Client: Which surface of the CRISPR-associated endonuclease Cas2 does this antibody Fv cover?

The gammaproteobacterial target: MDKPLWLISYDVSHPKRLRRIYQYCSQNGWPLQKSVFVFALNKAEKAQACQELIDLLDSDEDKLLCIPFNPTAGSFHLMPPTDLVIAHDDPRLARFVQ

The starting Fv: VH: EVQLQESGPSLVKPSQTLSLTCSVTGDSITKGFWSWIRKFPGNKLEYMGYITYEGDTAYHPSLKSRISITRDTSKNQHYLQLSSVTTEDTATYYCANLYLGYWGEGTLVTVSA VL: DIVLTQSPATLSVTPGDSVSLSCRASQSVTFLLHWYQQKSHESPRLLIKYGDERESGIPSRFSGSGSGTDFTLSINSVETEDFGMYFCQQNRLSSRTFGGGTKLEIK

The two are predicted to dock like this:
């Protein structure tokens, strides 16, 4: 398999920080929905991405979630973006089929 | 206060392995990112690679076959090894933590027969 | 790898002149570009991060602008302590590179 998948989600209120986090995630990952992205990162790249996202945030006002993205049976995505398919036809997501 | 200090030989012969140590005081190398950068004669800077707080490494592609960055957390040190050096590897070598803005003073390494 | 091309290679100026240094990226880095100053016998010093954010303690005569592929460092009324090398630097996940530098020297 290629690089592991990571789900990254943020909650950022300040307009400038929100714009910059969106630009970063759009450049380096794929959107699942508003403020939720999937990244394909090895360990070093994941550590780098998380550090850079943290640098863009205000630790008192903003929130960031980074977790492994391993969909299992029972997972689903209603009304996904046209450019990203997370269903079972991706080999890494084959177990997503109910 | 975080301080970084490079140490190692100032002269290395061609085809040998360049080995440098970065000693860190004031913070733990199990936090953050620890990088090696070099400055060539003529003032060109090259980012060589880094080691993460979990010990994972990433290297510049042009150096990937010759470079190794390692660490010893008990000594709070990280290390650069560059094999098969030539005169084109003559440079001032810096260790750094770019995200915290800390740089060592740099050490000049000359590769000469 | 993302190539950063700085121009001019050398700027010869008199103190009091205002200057602009250019950094052009071979592909977009969005806002993820930083500027460093390095004087003789010193370690590099971060001046501007994220294209336009001046670091604490950096005089207001330094400013940065640009996004995407074209970035500018401006120095309004150069002072004698400003002479030295200036480098741009970028940090994408798969690439970390420095520009070739611009030498700012006294005329």
């Amino acid at each position: 398999m290629d690089k592991p998948l990571w789900l990254i989600s943020y909650d950022v209120s300040h307009p400038k920080r929100l714009r910059r986090i969106y630009q970063y995630c759009s450049q380096n990952g794929w959107p699942l929905q508003k403020s939720v992205f999937v990244f394909a990162l090895n360990k070093a790249e994941k550590a780098q991405a998380c550090q850079e996202l943290i640098d863009l945030l205000d630790s008192d006002e903003d929130k960031l979630l980074c977790i492994p993205f391993n969909p299992t049976a029972g997972s689903f995505h209603l009304m996904p973006p046209t450019d990203l398919v997370i269903a079972h036809d991706d080999p890494r997501l084959a177990r997503f089929v109910q | 206060e975080v301080q970084l200090q490079e140490s190692g030989p100032s002269l290395v012969k061609p085809s040998q392995t360049l080995s440098l140590t970065c000693s860190v005081t004031g913070d733990s190398i199990t936090k953050g990112f620890w990088s090696w950068i070099r400055k060539f004669p003529g003032n060109k800077l090259e980012y060589m690679g880094y080691i993460t707080y979990e010990g994972d490494t990433a290297y510049h592609p042009s150096l990937k076959s010759r470079i190794s960055i390692t660490r010893d957390t008990s000594k709070n040190q990280h290390y650069l090894q560059l094999s098969s050096v030539t005169t084109e590897d003559t440079a001032t070598y810096y260790c750094a933590n770019l995200y915290l803005g800390y740089w060592g003073e740099g050490t000049l390494v000359t590769v000469s027969a | 790898d993302i190539v950063l091309t700085q121009s001019p290679a050398t700027l010869s100026v008199t103190p009091g002149d205002s200057v602009s240094l250019s950094c052009r990226a071979s592909q977009s880095v969005t806002f993820l570009l930083h500027w460093y100053q390095q004087k003789s016998h010193e370690s590099p010093r971060l001046l501007i991060k994220y294209g336009d954010e001046r670091e604490s303690g950096i005089p207001s005569r330094f400013s940065g602008s640009g996004s995407g592929t074209d970035f500018t460092l401006s120095i309004n009324s150069v002072e004698t302590e400003d002479f030295g090398m200036y480098f741009c630097q970028q940090n994408r996940l798969s690439s970390r590179t420095f520009g070739g530098g611009t030498k700012l020297e006294i005329k």

Consultant: Mainly two helical stretches, K16 to N28 and K43 to L56. The heavy chain sits on the second, and the light chain spans both. Binder residues are marked heavy or light, and numbering is sequential along each chain. Every structure and binding effect here is computed, not measured.

Client: What does heavy F33Y do?

Consultant: It is expected to hurt, so the starting design remains the incumbent. In CDR-H1, phenylalanine rests against target A47, Q48 and Q51, while tyrosine loses A47. The added hydroxyl may shift the ring off that small nonpolar side chain.

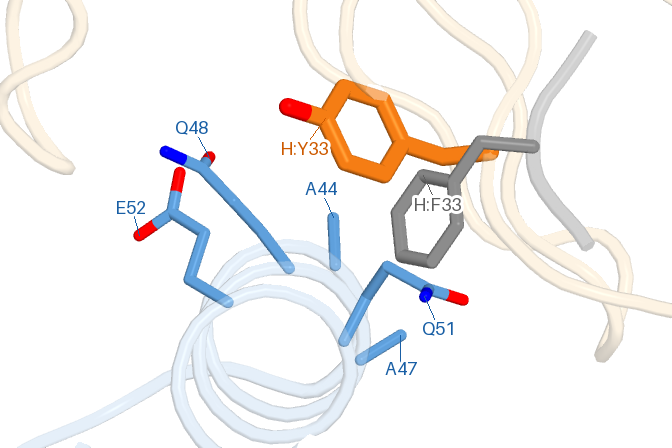
Heavy F33Y near target A47, Q48 and Q51, with the old side chain gray, the new orange and target residues blue. These views use one predicted model apiece and draw its polar contacts as dashes; the text goes by what most predictions agree on, which may be fewer bonds.

Client: And light L93V?

Consultant: The calculation strongly disfavors it. This CDR-L3 leucine nestles against target N28, Q48 and A49. Valine, plausibly too short to fill that space, yields no reliable binding arrangement.

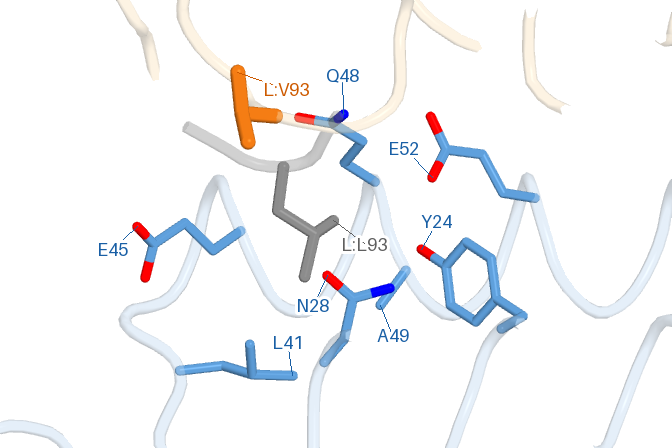
Light L93V laid onto the earlier pose, near target N28, Q48 and A49.

Client: What about heavy Y99P with light V29S and E53I?

Consultant: That design is expected to be a much weaker binder, and its placement is uncertain. In the incumbent, heavy Y99 hydrogen-bonds to target E52, light E53 forms a salt bridge with target R20, and light V29 grazes target Q27. Proline and isoleucine cannot supply those polar links, though no single replacement can be blamed.

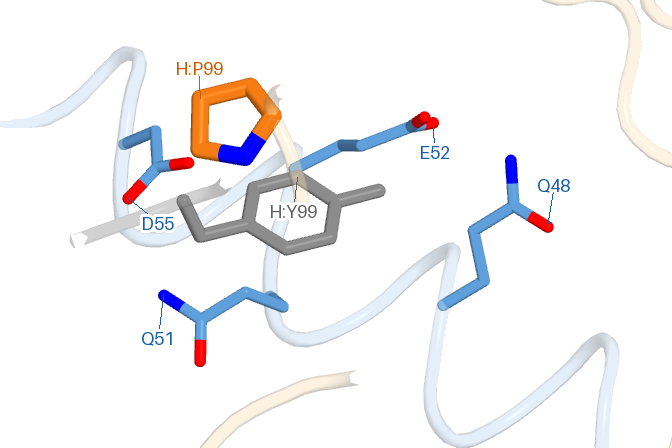
Heavy Y99P near target Q48, Q51 and E52.

Client: How does light F31M fare?

Consultant: It is expected to help, giving a new incumbent. In CDR-L1, methionine keeps the ring's contacts with target R20 and L56 but drops Q23. Its flexibility may let neighbors settle: light Y50 now meets target D55, and light N91 hydrogen-bonds to target E52.

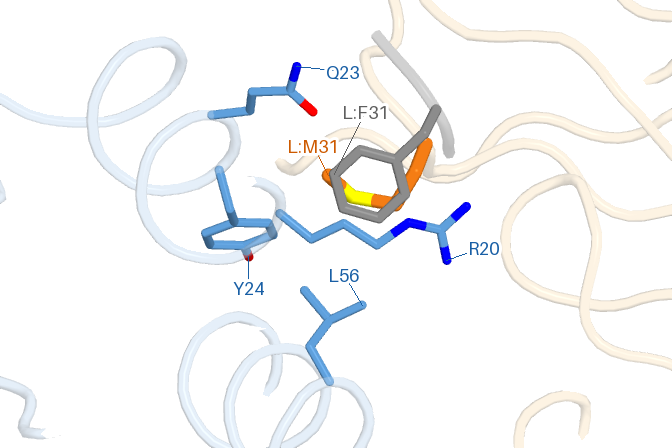
Light F31M beside target R20, Q23 and L56.

Client: And light M31D?

Consultant: It is expected to hurt badly, leaving no dependable model of the complex. Although target R20 is positive, a short carboxylate probably cannot replace methionine's packing against it and L56.

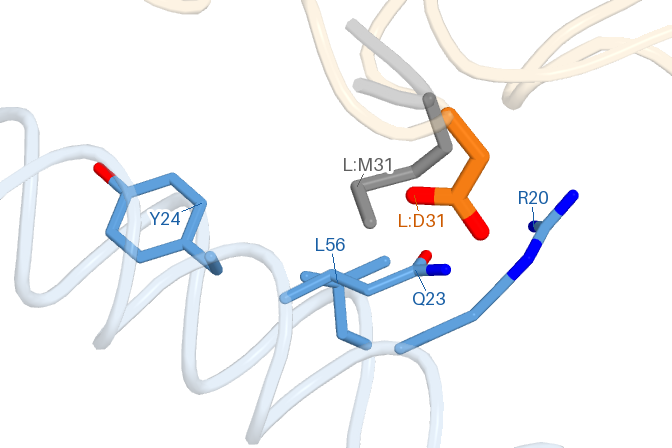
Light M31D overlaid on the earlier pose, beside target R20 and L56.

Client: What comes of heavy F33I?

Consultant: The calculation favors it, and it is carried forward. Isoleucine holds target A47 and Q48 and releases Q51, while light N91 loses its bond to target E52. A compact branched shape may fit better, but the contacts alone don't explain the gain.

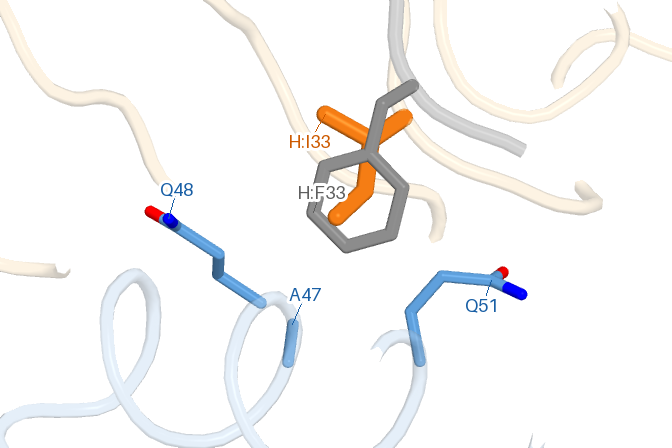
Heavy F33I with target A47, Q48 and Q51.

Client: Suppose heavy T52S comes with light N91S and L93I?

Consultant: This design is strongly disfavored by the calculation and cannot be placed with confidence. In the incumbent, heavy T52 lies against target A44 and A47, light N91 skims target Q48 and E52, and light L93 meets target N28, Q48 and A49. Losing threonine's methyl beside two alanines could matter, but the effects aren't separated.

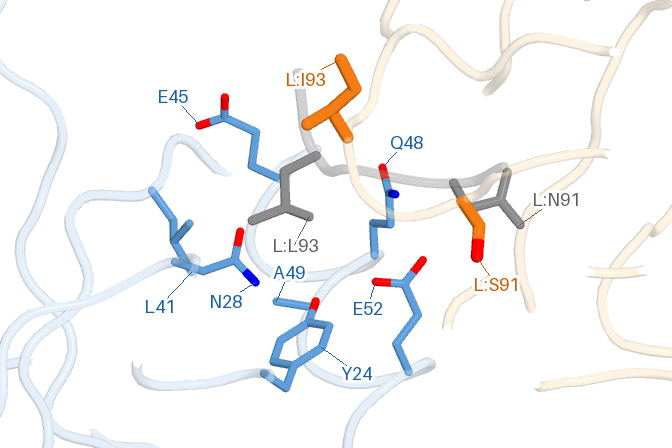
Light L93I and N91S laid onto the earlier pose, near target N28, Q48, A49 and E52.

Client: And light N91S, L93I and R96I together?

Consultant: That design is expected to be a stronger binder and becomes the incumbent. Light S91 hydrogen-bonds to target E52 and, through its backbone, Q48. Light I93 keeps target N28 and A49, trading Q48 for L41 and E45. Light I96, like the arginine, only brushes target Q48. Elsewhere, heavy Y99 and the light S94 backbone gain bonds to target Q48, and light S94 also bonds to target E45. Since the preceding design shares two replacements, the difference lies in keeping heavy T52, adding light R96I, or both.

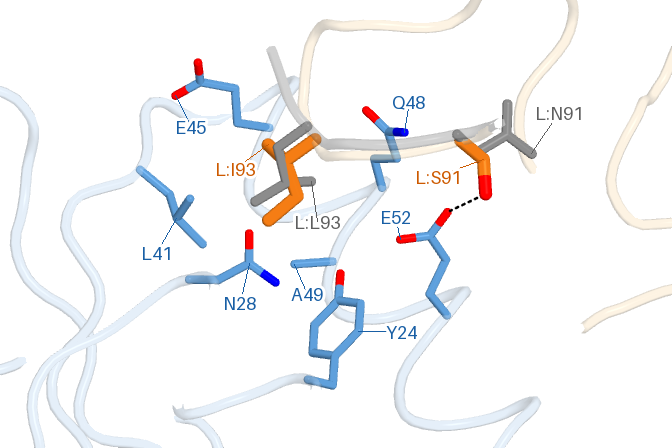
Light L93I and N91S among target L41, E45, Q48 and E52.

Client: What does light Y50D do?

Consultant: It is expected to hurt considerably. This CDR-L2 tyrosine covers target D55 and L56 and hydrogen-bonds to D55. Aspartate retains only the backbone bond to target R20 and probably repels D55. Bonds from light S28 to target Q27 and light S91 to target E52 also disappear.

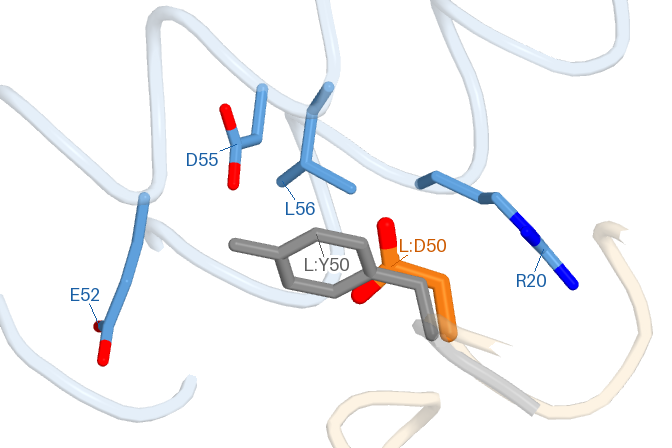
Light Y50D near target R20, D55 and L56.

Client: And heavy A58S?

Consultant: The calculation is essentially indifferent, so alanine stays. Either CDR-H2 residue hardly reaches target A44.

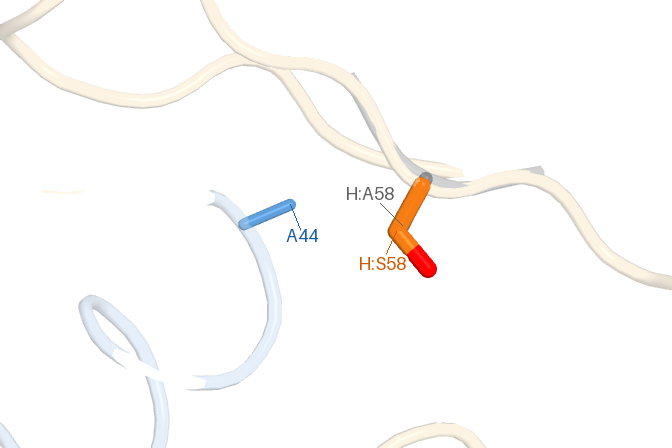
Heavy A58S beside target A44.

Client: How about light I93V?

Consultant: A weaker binder is expected. Valine keeps target E45 and A49 but loses N28 and L41, again suggesting that reach matters, and heavy Y99 loses its bond to target Q48. New contacts elsewhere, including a salt bridge from light K49 to target D55, apparently don't compensate.

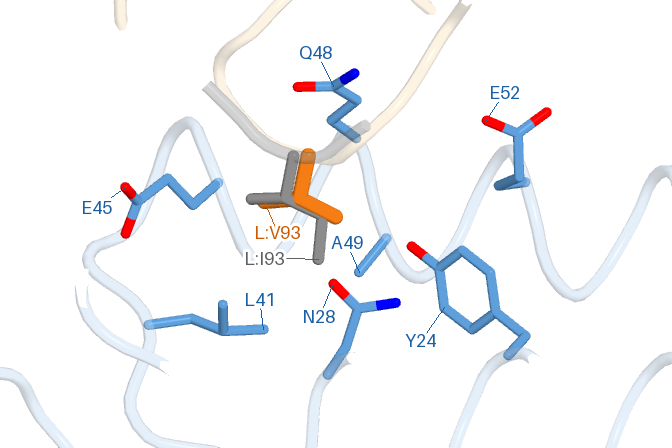
Light I93V with target N28, L41, E45 and A49.

Client: What happens with light L32K?

Consultant: The calculation heavily disfavors it and gives no trustworthy placement. Leucine leans on target Y24, and lysine would probably bury a charge beside that ring.

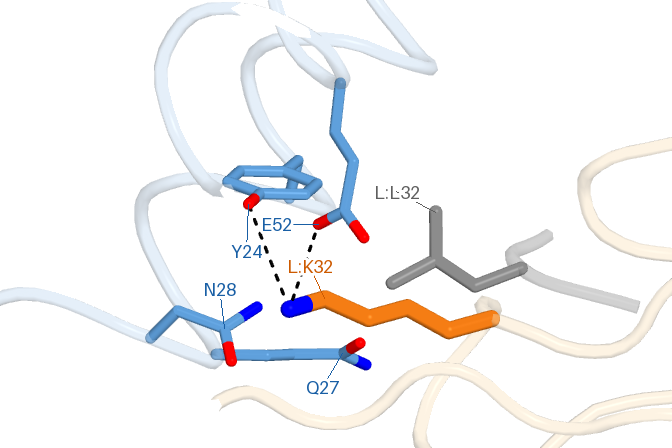
Light L32K near target Y24 and E52.

Client: And heavy I33V?

Consultant: This replacement is expected to hurt. One carbon smaller, valine still touches target A47 but no longer Q48.

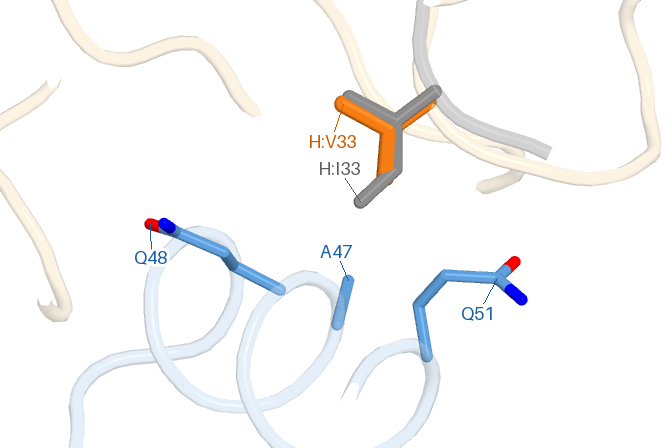
Heavy I33V beside target A47 and Q48.

Client: What about light T30K, L32V and S94N?

Consultant: Together they are expected to hurt greatly. Light K30 keeps target Q27, adding a bond to its backbone and contact with N28. Light V32 keeps target Y24 and adds E52. Light N94 preserves serine's bonds and also presses against target E45. However, heavy Y99 loses its bond to target Q48, and light S28 its bond to target Q27. Those losses may outweigh the gains, but the responsible replacement is unclear.

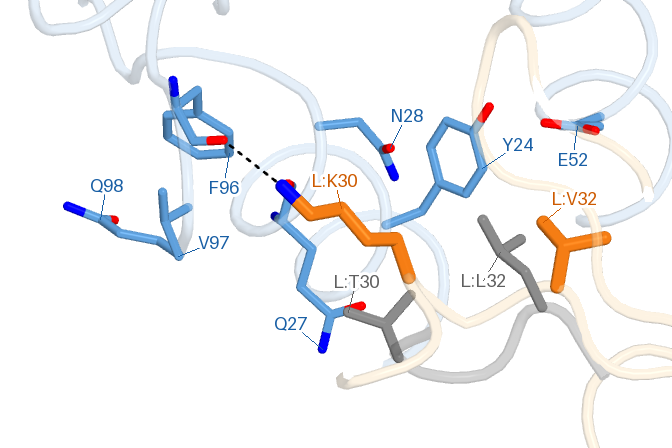
Light T30K and L32V near target Y24, Q27, N28 and E52, with the old binder laid onto the new pose.

Client: And heavy I33V and Y53R with light E53A?

Consultant: A far weaker binder is expected, with no well-defined arrangement. In the incumbent, both heavy residues touch target A47, and light E53 pairs with target R20. Valine is already disfavored alone; removing the salt bridge and putting a charge near an alanine may add to the cost.

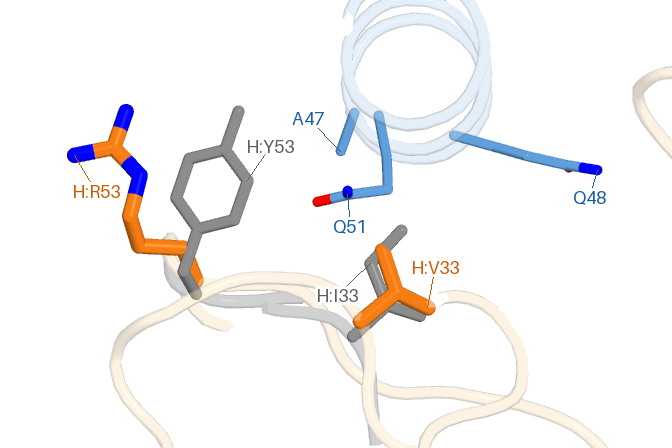
Heavy I33V and Y53R near target A47, Q48 and Q51.

Client: What does heavy Y53M do?

Consultant: Little change is expected, and the incumbent stands. Tyrosine touches target A47, whereas methionine makes no lasting contact, suggesting that this CDR-H2 contact contributes little.

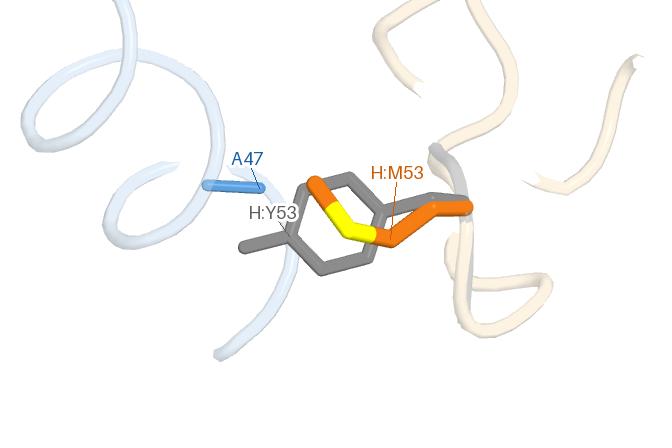
Heavy Y53M beside target A47.

Client: Which design is best overall?

Consultant: The one carrying heavy F33I and light F31M, N91S, L93I and R96I. It is expected to be a much stronger binder than the start, with a confidently modelled interface.

Its sequence: VH: EVQLQESGPSLVKPSQTLSLTCSVTGDSITKGIWSWIRKFPGNKLEYMGYITYEGDTAYHPSLKSRISITRDTSKNQHYLQLSSVTTEDTATYYCANLYLGYWGEGTLVTVSA VL: DIVLTQSPATLSVTPGDSVSLSCRASQSVTMLLHWYQQKSHESPRLLIKYGDERESGIPSRFSGSGSGTDFTLSINSVETEDFGMYFCQQSRISSITFGGGTKLEIK

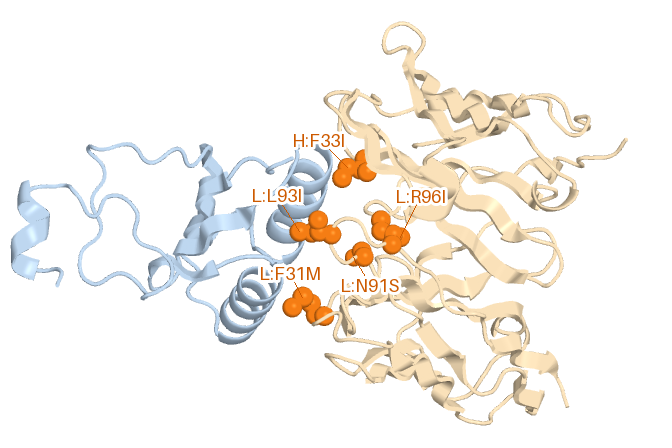
The final complex, with the target pale blue, the binder pale orange and side chains that differ from the start as orange spheres.

Client: So what does this target want from a binder?

Consultant: The predictions favor well-fitted nonpolar side chains: isoleucine at heavy 33 against target A47 and Q48, methionine at light 31 against target R20 and L56, leucine at light 32 on target Y24, and more reach than valine at light 93.

Around these, the favored design hydrogen-bonds to target Q48 through heavy Y50 and Y99 and the CDR-L3 backbone, and to target E52 through heavy Y99 and light S91. It keeps light Y50 over target D55 and L56, and acidic light D52 and E53 facing the target's basic K16 and R20 patch, though those acids are never varied alone.

The predictions argue against aspartate at light 31 or 50, lysine at light 32, tyrosine at heavy 33, and trimming heavy 33 or light 93 to valine.